Designing a minibinder for Stn1

The starting design is a 70-residue minibinder that lays two helices against its target, the CST complex subunit Stn1 N-terminal domain-containing protein from Eurotiales. All structures and binding verdicts here come from computed models, not measurements.

Target sequence: MAPYVRPITTITSNSAKNNYHDAEQLTFYPAFCFKASPTHFAWVKLATSDIHRLRKRVEFADQGLFFYQNHPIRFANLIGIIIARTDVPRRTILTLDDSSGATIEVVVLKADEPSTSKSTAGIRGRTTNSNTTGEDDTLEEKGIRKEAHVTSTTHSPIDITPLRPGTLFQIKGTLSVFRSTMQVNLERFFPVPDTAAEMRFVEARCRFYLEVLSTPWFVSEGDIETLRLEADEEGEKIEEEQARARRRARRRVEREEKERLKIERAWDREEASREKDARRAREAGGELLRELEAKRKRGRDRMGS

Starting binder sequence: MLSDEQALDIVENKQEFSGHALPIRSQLRWQAKDRSPEARRELRRIAADGDFDDPEAVQSAVRRALEAAS

Predicted structure:
């Protein structure tokens, strides 16, 4: 028999410490519970019409996190036809229509123009001398950069040339709101080879809806406590790892500085040696001149008799 | 219920967005809870022993574990 869990409609301030509620009496669990969620980690298959219905919670507003009922959702998995593609200065905007009754904008960042050359001049900038002719190099770089795109999370290069109006694709991305409208920030896309593949996607989307999204997410009191304890332990271990990493990074910086100083001292010794050799050469030359002048003077003294 | 596709999402999303292996190990354990005994055993082994600095290797191991159990 499944354990009995009381309806969450009555979690009040006097009994629930970390939960939140809405006007429909849904319980919204704290973030340390999300690893037990069937949705928080997943690329959730959603129709665009459902994406526009996702709710934001003030308790989670700065996390790119949205809710279907109380299910936390960060990542969307869509299938549809690209019906428009628009380039603007910082991004390309794709409009996706999945025939659900709504469309959605899929946004793709354009690569930032790299900071010029100073970071590369130390090593490769010198060997790529073509980079020093400003007009020709600038034109080529601008043309190349105008067509380059990156993912929003890792800024990894992504080639969106195939995402043209009239084409059918599966799209994976993160969710955000721009001007009060939901949008998807592109992370990945996949061609959809035929209608059978499209229908399998839709079937999987419907199954996930029926099995997961259609009913509120529940976490038992026992599981909440286990999740809380695990989160505390994980936080402590992560802090310990970060402290060790900072110590290792500091030691690495110290070794690099020590090595740099060794190189500087070696350079200074070499300079001192070259200067000593030059001084010796000047002194040897001066002695020779004095000897030659002394011989001339002695020769004149004998002749002048 | 955790689907096969969703179990693979755990590795993909955590490696791309988190950078920390410890939460993904715990998440695999939680998401394996309702799987067959064979799949649960393998997913928990991967959570304990996997090299999460090599996300493709971990994802491949998860895929194999789910395919072998189905």
């Amino acid at each position: 028999m499944a354990p009995y869990v009381r309806p969450i409609t009555t979690i009040t301030s006097n009994s629930a410490k970390n939960n939140y509620h809405d006007a429909e009496q849904l319980t919204f669990y704290p973030a340390f519970c999300f690893k037990a969620s069937p949705t928080h980690f997943a690329w959730v298959k959603l129709a665009t019409s459902d994406i526009h219905r996702l709710r934001k919670r003030v308790e989670f507003a700065d996390q790119g996190l949205f809710f279907y009922q109380n299910h936390p959702i960060r990542f969307a998995n869509l299938i549809g036809i690209i019906i428009a593609r628009t380039d603007v200065p910082r991004r390309t905007i794709l409009t996706l229509d999945d025939s659900s009754g709504a469309t959605i904008e899929v946004v793709v960042l354009k690569a930032d123009e790299p900071s010029t050359s100073k970071s590369t001049a130390g090593i490769r900038g010198r060997t790529t001398n073509s980079n020093t002719t400003g007009e020709d190099d600038t034109l080529e770089e601008k043309g190349i950069r105008k067509e380059a795109h990156v993912t929003s999370t890792t800024h990894s290069p992504i080639d969106i040339t195939p995402l043209r109006p009239g084409t059918l694709f599966q799209i994976k991305g993160t969710l955000s709101v721009f001007r009060s409208t939901m949008q998807v920030n592109l992370e990945r896309f996949f061609p959809v080879p035929d209608t059978a593949a499209e229908m399998r996607f839709v079937e999987a989307r419907c199954r996930f809806y029926l099995e997961v999204l259609s009913t509120p997410w529940f976490v038992s009191e026992g599981d909440i406590e286990t999740l809380r304890l695990e989160a505390d332990e994980e936080g402590e271990k992560i802090e310990e790892e970060q402290a060790r990493a900072r110590r290792r990074a500091r030691r690495r910086v110290e070794r690099e500085e020590k090595e740099r100083l060794k190189i500087e001292r070696a350079w200074d010794r070499e300079e001192a040696s070259r200067e000593k050799d030059a001084r010796r050469a000047r002194e040897a030359g001066g002695e020779l001149l004095r000897e030659l002048e002394a011989k001339r003077k002695r020769g004149r003294d004998r002749m002048g008799s | 219920m955790l689907s096969d596709e969703q179990a693979l999402d755990i590795v993909e999303n955590k490696q791309e967005f988190s950078g920390h292996a410890l939460p993904i190990r715990s998440q695999l354990r939680w998401q394996a809870k309702d799987r067959s005994p064979e799949a649960r055993r393998e997913l928990r082994r991967i959570a304990a022993d996997g090299d999460f600095d090599d996300p493709e290797a971990v994802q491949s191991a998860v895929r194999r574990a789910l395919e072998a159990a189905s």

The binder's first helix runs along the target's Phe41 and Trp43, with salt bridges to Lys45, Lys172 and Arg188. Its second helix meets target Lys35 and the helical stretch from Asp223 to Lys237. Each candidate carries binder substitutions and is compared with the parent sequence, the best design up to that point.

Q: Would ordering Arg29Ile be expected to give me a better binder than I have now?

A: No, a far worse one is predicted, with no reliable binding position. Binder Arg29, in the second helix, has no stable target contact, so contacts do not explain this. Losing its charge near the acidic target helix may matter.

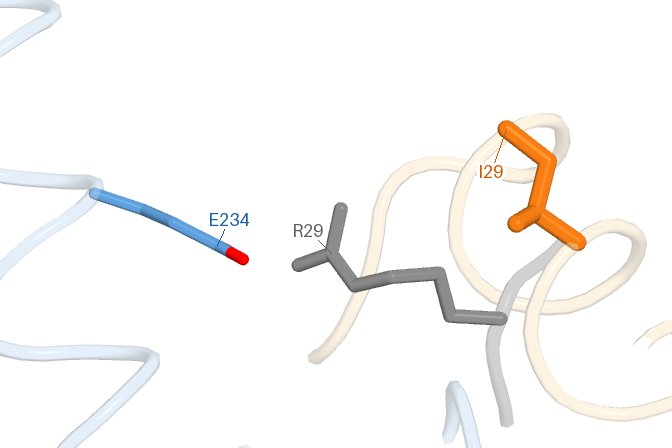
Arg29Ile overlaid on the parent's pose near target Glu234, with the old side chain gray, the new one orange and target residues blue. Only one of the repeated predictions is pictured each time, with dashes for its possible hydrogen bonds; some don't hold up in repeat predictions, and the text doesn't count them.

Q: Is Arg29His predicted to be a poorer binder than the parent sequence?

A: Yes, a poorer binder is predicted. Histidine makes no lasting contact either, and binder Leu22 loses touch with target Glu234. Both replacements are shorter and largely uncharged, suggesting that arginine's reach or charge helps.

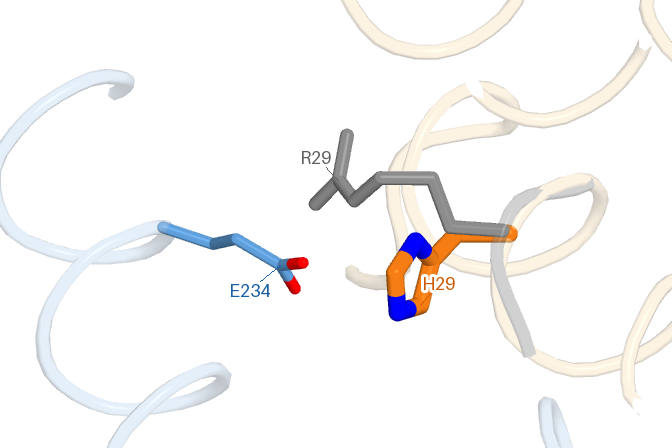
Arg29His beside target Glu234.

Q: Claim: Glu12Leu/Gln27Asp is a better binder than the parent sequence in the model. Agree or disagree?

A: Disagree; predicted binding is far worse, and placement is uncertain. Leucine cannot keep first-helix Glu12's hydrogen bond to target Trp43 or its salt bridges to Lys172 and Arg188. Aspartate shortens and charges second-helix Gln27, which rests against target Lys35 and Phe41. Either could be responsible.

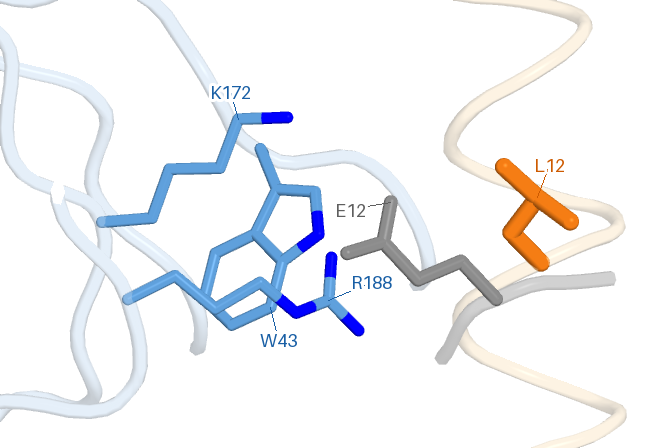
Glu12Leu with target Trp43, Lys172 and Arg188.

Q: If Glu16Asp/Gln31Met were made, would it be expected to lose grip on the target?

A: Yes, its predicted grip loosens greatly, with no dependable pose. First-helix Glu16 pairs with target Arg188, which aspartate may struggle to reach. Second-helix Gln31 hydrogen-bonds to the target backbone at Lys35 and Ser37, a job methionine is unsuited to.

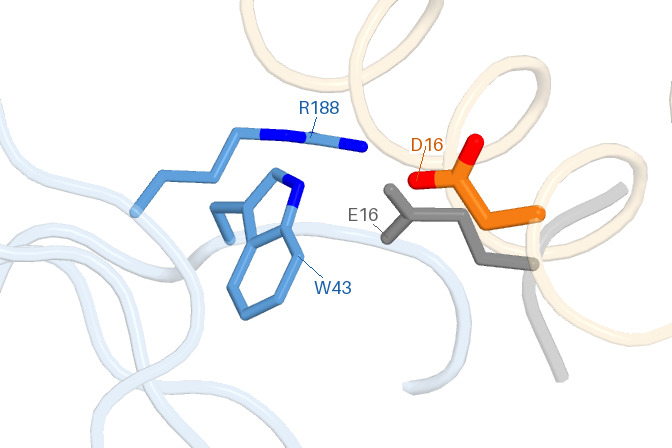
Glu16Asp overlaid on the parent's pose, with target Trp43 and Arg188.

Q: Would ordering Asp9Gly/Ile10Val give me a better predicted binder?

A: No, a worse one is predicted. In the first helix, glycine only grazes target Phe41, Ala42 and Trp43, losing Asp9's hydrogen bond to the Trp43 backbone. Val10 trades isoleucine's packing against target Phe41 for a bond between backbones. Binder Gln6 also loses its bond to target Pro38. Smaller side chains probably cover this patch less well.

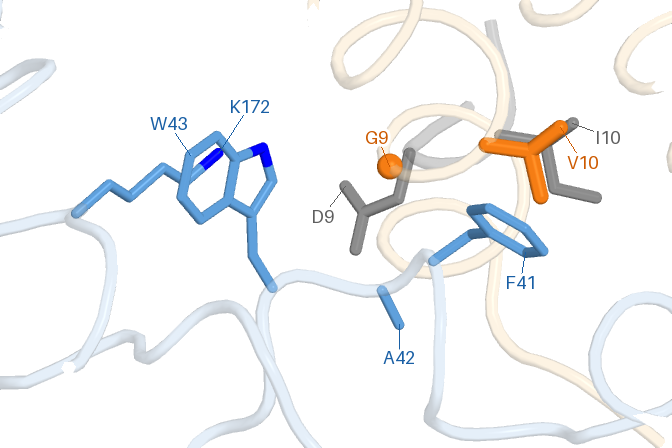
Asp9Gly/Ile10Val with target Phe41, Ala42, Trp43 and Lys172.

Q: Is Asp9Met/Glu12Trp/His20Tyr modelled as a poorer binder than the parent sequence?

A: Yes, far poorer in the model, which cannot place it reliably. Bulky, uncharged residues replace the acids that bond to target Trp43, Lys172 and Arg188, a plausible cause. Binder His20, in the loop between the helices, only brushes target Ile238 and Gln242, and tyrosine's effect cannot be separated.

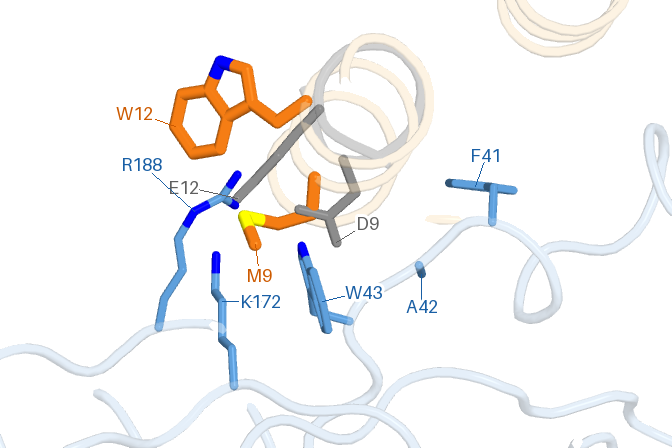
Asp9Met/Glu12Trp overlaid on the parent's pose, with target Phe41, Trp43, Lys172 and Arg188.

Q: Claim: Glu5Gln/Gln6Leu is predicted to bind better than the parent sequence. Agree or disagree?

A: Disagree; it is predicted to bind worse. Early in the first helix, neutral Gln5 loses the salt bridge to target Lys45. Leu6 gives up glutamine's bond to the target's Pro38 backbone and its contacts with Phe41 and Phe208. Neither new residue engages steadily.

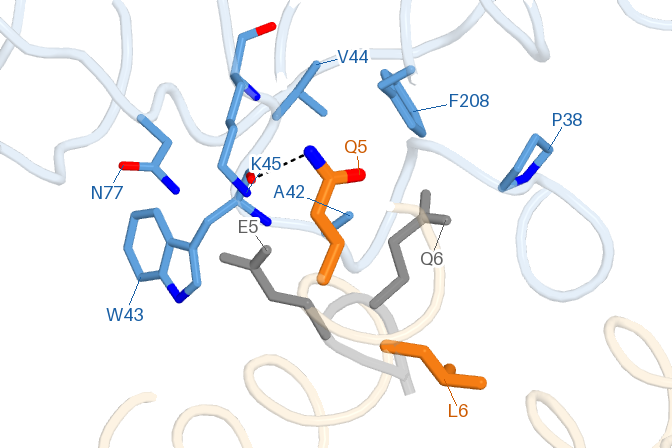
Glu5Gln/Gln6Leu with target Pro38, Lys45 and Phe208.

Q: If Gln6Asn were made, would its modelled grip weaken?

A: No, its predicted grip stays about the same. The shorter amide keeps the bond to target Pro38 and the contact with Phe41, though not Phe208, which appears dispensable here. The parent sequence stays.

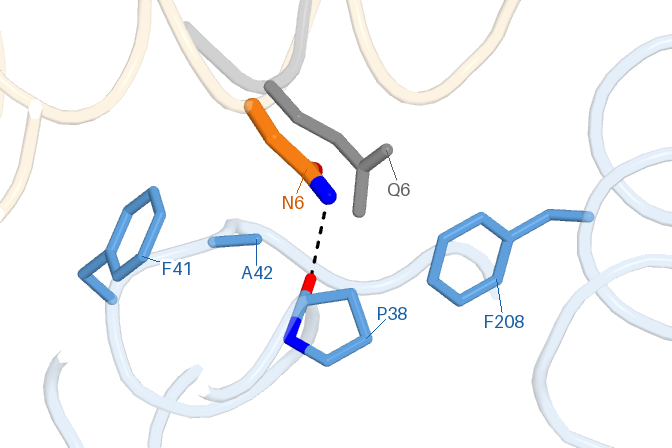
Gln6Asn with target Pro38, Phe41 and Phe208.

Q: Would ordering Gln6Arg/Asn13Gln/Trp30Leu be expected to give me a better binder?

A: No, a far worse one is predicted, without a trustworthy pose. Arginine brings charge to a largely nonpolar patch. Glutamine lengthens first-helix Asn13, possibly misaligning its hydrogen bonds to target Phe41 and Trp43. Leucine is unlikely to fill the space of second-helix Trp30, between target Lys35, Ala36 and the helix bearing Leu227. Any of these could contribute.

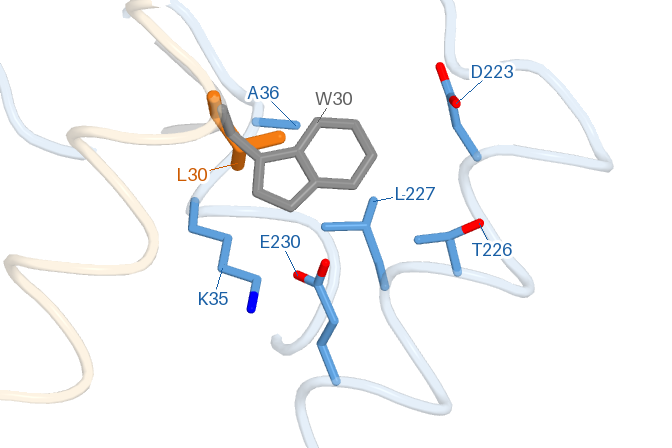
Trp30Leu overlaid on the parent's pose, with target Lys35, Ala36, Leu227 and Glu230.

Q: Is Gln6Val/Pro23Val predicted to be a poorer binder than the parent sequence?

A: No, it is predicted to bind better and becomes the parent sequence. Val6 replaces the hydrogen bond to target Pro38 with nonpolar contact. Val23, in the second helix, skims target Ile238 as well as Glu234, and binder His20 gains a bond to target Glu241. A compact residue may suit position 6, or removing proline may let the helix settle.

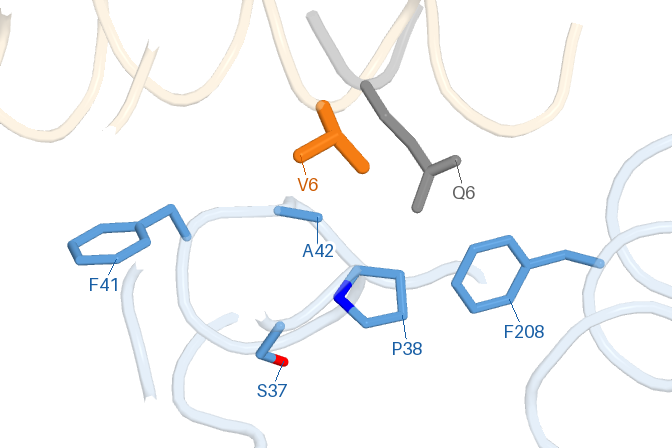
Gln6Val with target Pro38, Phe41 and Phe208.

Q: Claim: Lys14Leu/Glu16Arg/His20Asn improves predicted binding. Agree or disagree?

A: Agree, predicted binding improves, and this becomes the parent sequence. First-helix Leu14 leans on target Phe41, where lysine had no steady contact, and binder Val6, Ile10 and Asn13 gain packing nearby. That may outweigh the apparent costs. Arg16 puts a like charge beside target Arg188, which Glu16 only grazed in the previous parent. Asn20 drops the bond to target Glu241, and binder Glu12 loses its bond to target Trp43.

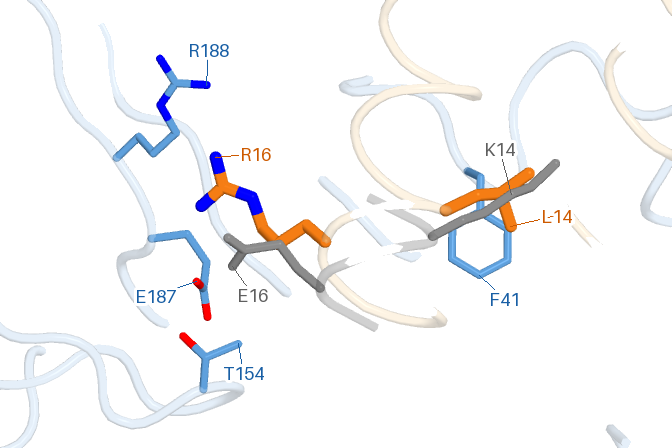
Lys14Leu/Glu16Arg with target Phe41, Thr154, Glu187 and Arg188.

Q: If Glu5Leu/Leu14Gln were made, would it be expected to lose grip?

A: Yes, its predicted grip loosens greatly. Leu5 cannot form the salt bridge to target Lys45. Gln14 still meets target Phe41 but is more polar, and binder Leu2, Ile10 and Asn13 lose packing. Both substitutions may unsettle the first helix, despite a new salt bridge from binder Arg16 to target Glu187.

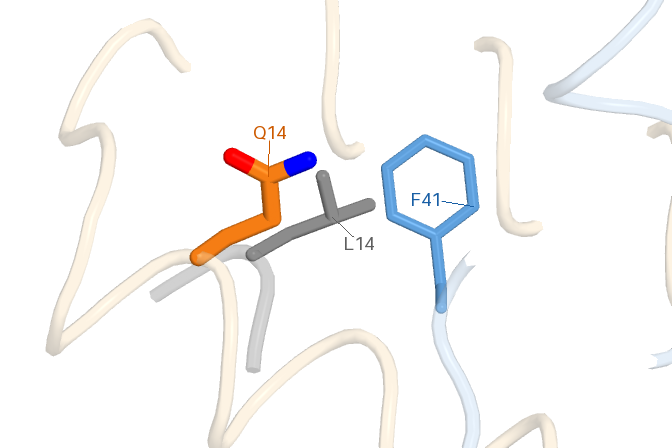
Leu14Gln beside target Phe41.

Q: Would ordering Leu22Glu give me a better predicted binder?

A: Yes, a better binder is predicted, and it becomes the parent sequence. Near the start of the second helix, glutamate keeps leucine's contacts with target Lys237 and Ile238. Binder Asn20 now lies against target Glu241 and hydrogen-bonds to Gln242 and the Ile238 backbone. An acid probably suits the nearby lysine and helps seat the loop, though no salt bridge appears at position 22 in this model.

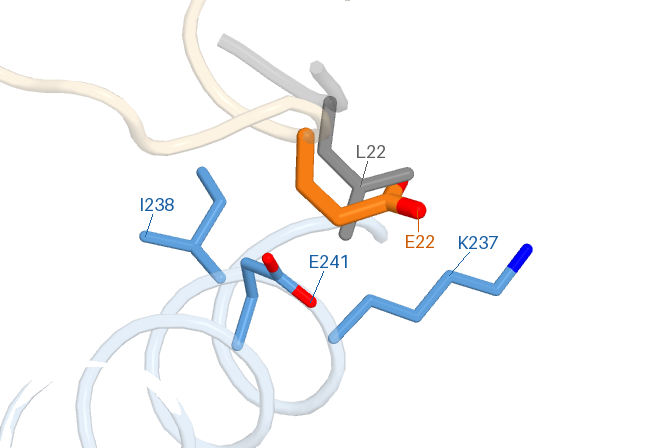
Leu22Glu with target Lys237, Ile238 and Glu241.

Q: Is Leu2His/Glu5Met modelled as a poorer binder than the parent sequence?

A: Yes, far poorer in the model. Leu2, in the binder's opening loop, rests on target Pro38, which the more polar histidine only brushes. Met5 loses the salt bridge to target Lys45. Three candidates removing that acid have fared worse, which implicates it, although each carries another substitution.

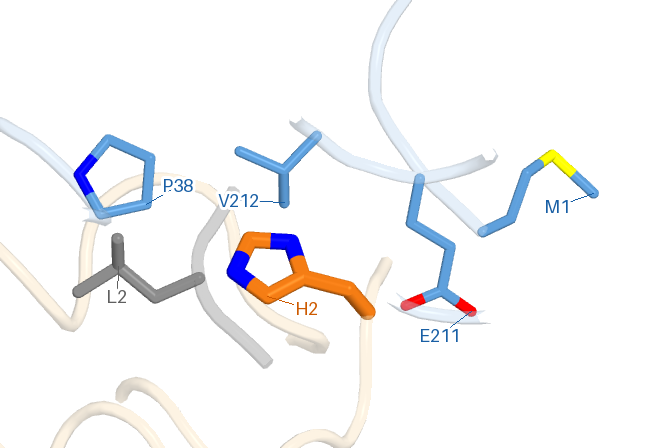
Leu2His, with the old binder overlaid on the new pose, near target Pro38, Glu211 and Val212.

Q: Claim: Leu14Met/Trp30Met is expected to bind better than the parent sequence. Agree or disagree?

A: Disagree; it is predicted to bind far worse. Met14 keeps target Phe41 and adds Lys35, but Met30 retains only Ala36, losing Lys35, Asp223, Thr226 and Leu227. Binder Asp9 also loses its bond to target Trp43. The missing tryptophan ring is the likelier cause, though it is not isolated.

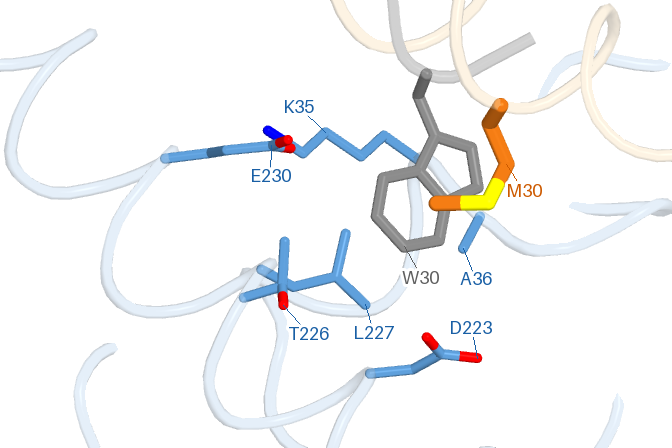
Trp30Met with target Lys35, Ala36, Asp223, Thr226 and Leu227.

Q: If Asp9Met were made, would its modelled grip weaken?

A: Yes, its predicted grip loosens. Methionine still lies against target Ala42 and Trp43 but loses the hydrogen bond to the Trp43 backbone. A new salt bridge from binder Lys33 to target Asp223 does not compensate. As with glycine here, the missing bond probably matters.

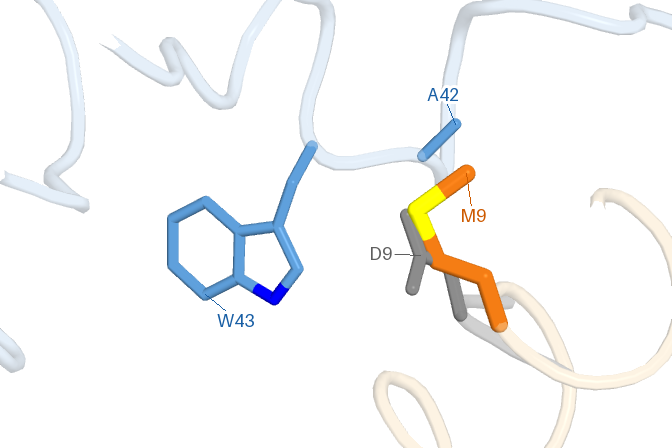
Asp9Met with target Ala42 and Trp43.

Q: Would ordering Leu14Ala be expected to give me a better binder?

A: No, a worse one is predicted. Alanine still touches target Phe41, but binder Val6 leaves target Pro38, and binder Asp9 loses its Ala42 contact and Trp43 bond. Leucine's bulk seems to keep the first helix seated, which new salt bridges from the second helix do not make up for.

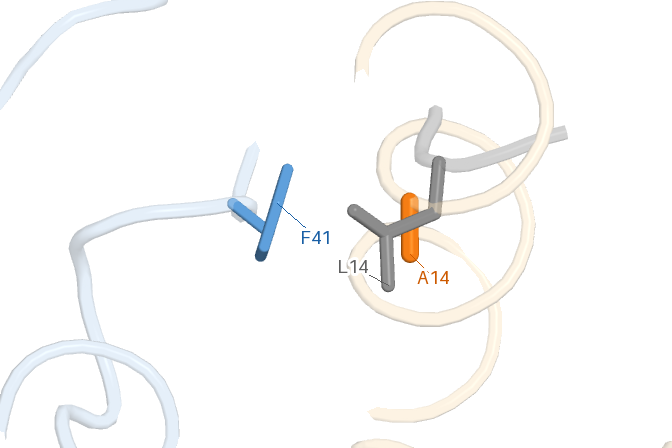
Leu14Ala beside target Phe41.

The best design overall carries Gln6Val/Lys14Leu/Glu16Arg/His20Asn/Leu22Glu/Pro23Val. It is predicted to bind far better than the start, with a confidently modelled interface.

Final binder sequence: MLSDEVALDIVENLQRFSGNAEVIRSQLRWQAKDRSPEARRELRRIAADGDFDDPEAVQSAVRRALEAAS

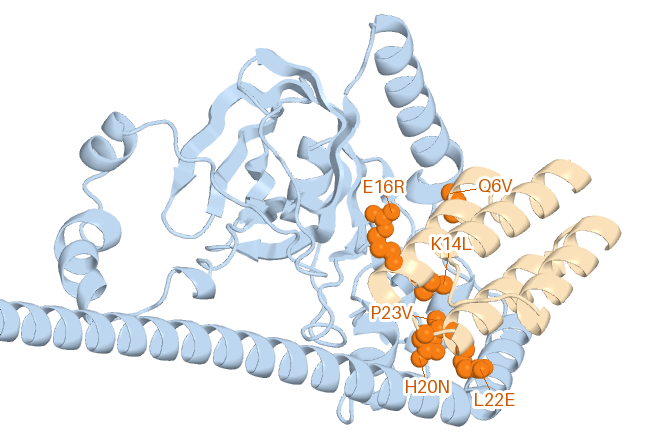
The final complex, with the target pale blue, the binder pale orange and side chains that differ from the start as orange spheres.

Against this target, the predictions favor nonpolar binder residues around target Pro38, Phe41 and Phe208: Leu2, a compact Val6, Ile10 and a full-sized Leu14. Binder Phe17, never varied, covers target Trp43 and Phe75. They also favor keeping the polar partners beside this patch: binder Asp9 and Asn13 for hydrogen bonds around target Trp43, and acids at binder positions 5 and 12 for target Lys45 and Arg188.

Toward the target's long helix, the predictions favor a large aromatic at binder position 30, glutamate at 22 beside a hydrogen-bonding Asn20, and arginine at 29, which pairs with target Glu234 in the final model. They disfavor shrinking Leu14 or Trp30, replacing Arg29, and trading the first helix's bonded acids for nonpolar residues. The evidence is most direct at binder positions 9, 14, 22 and 29, where single substitutions shift the prediction.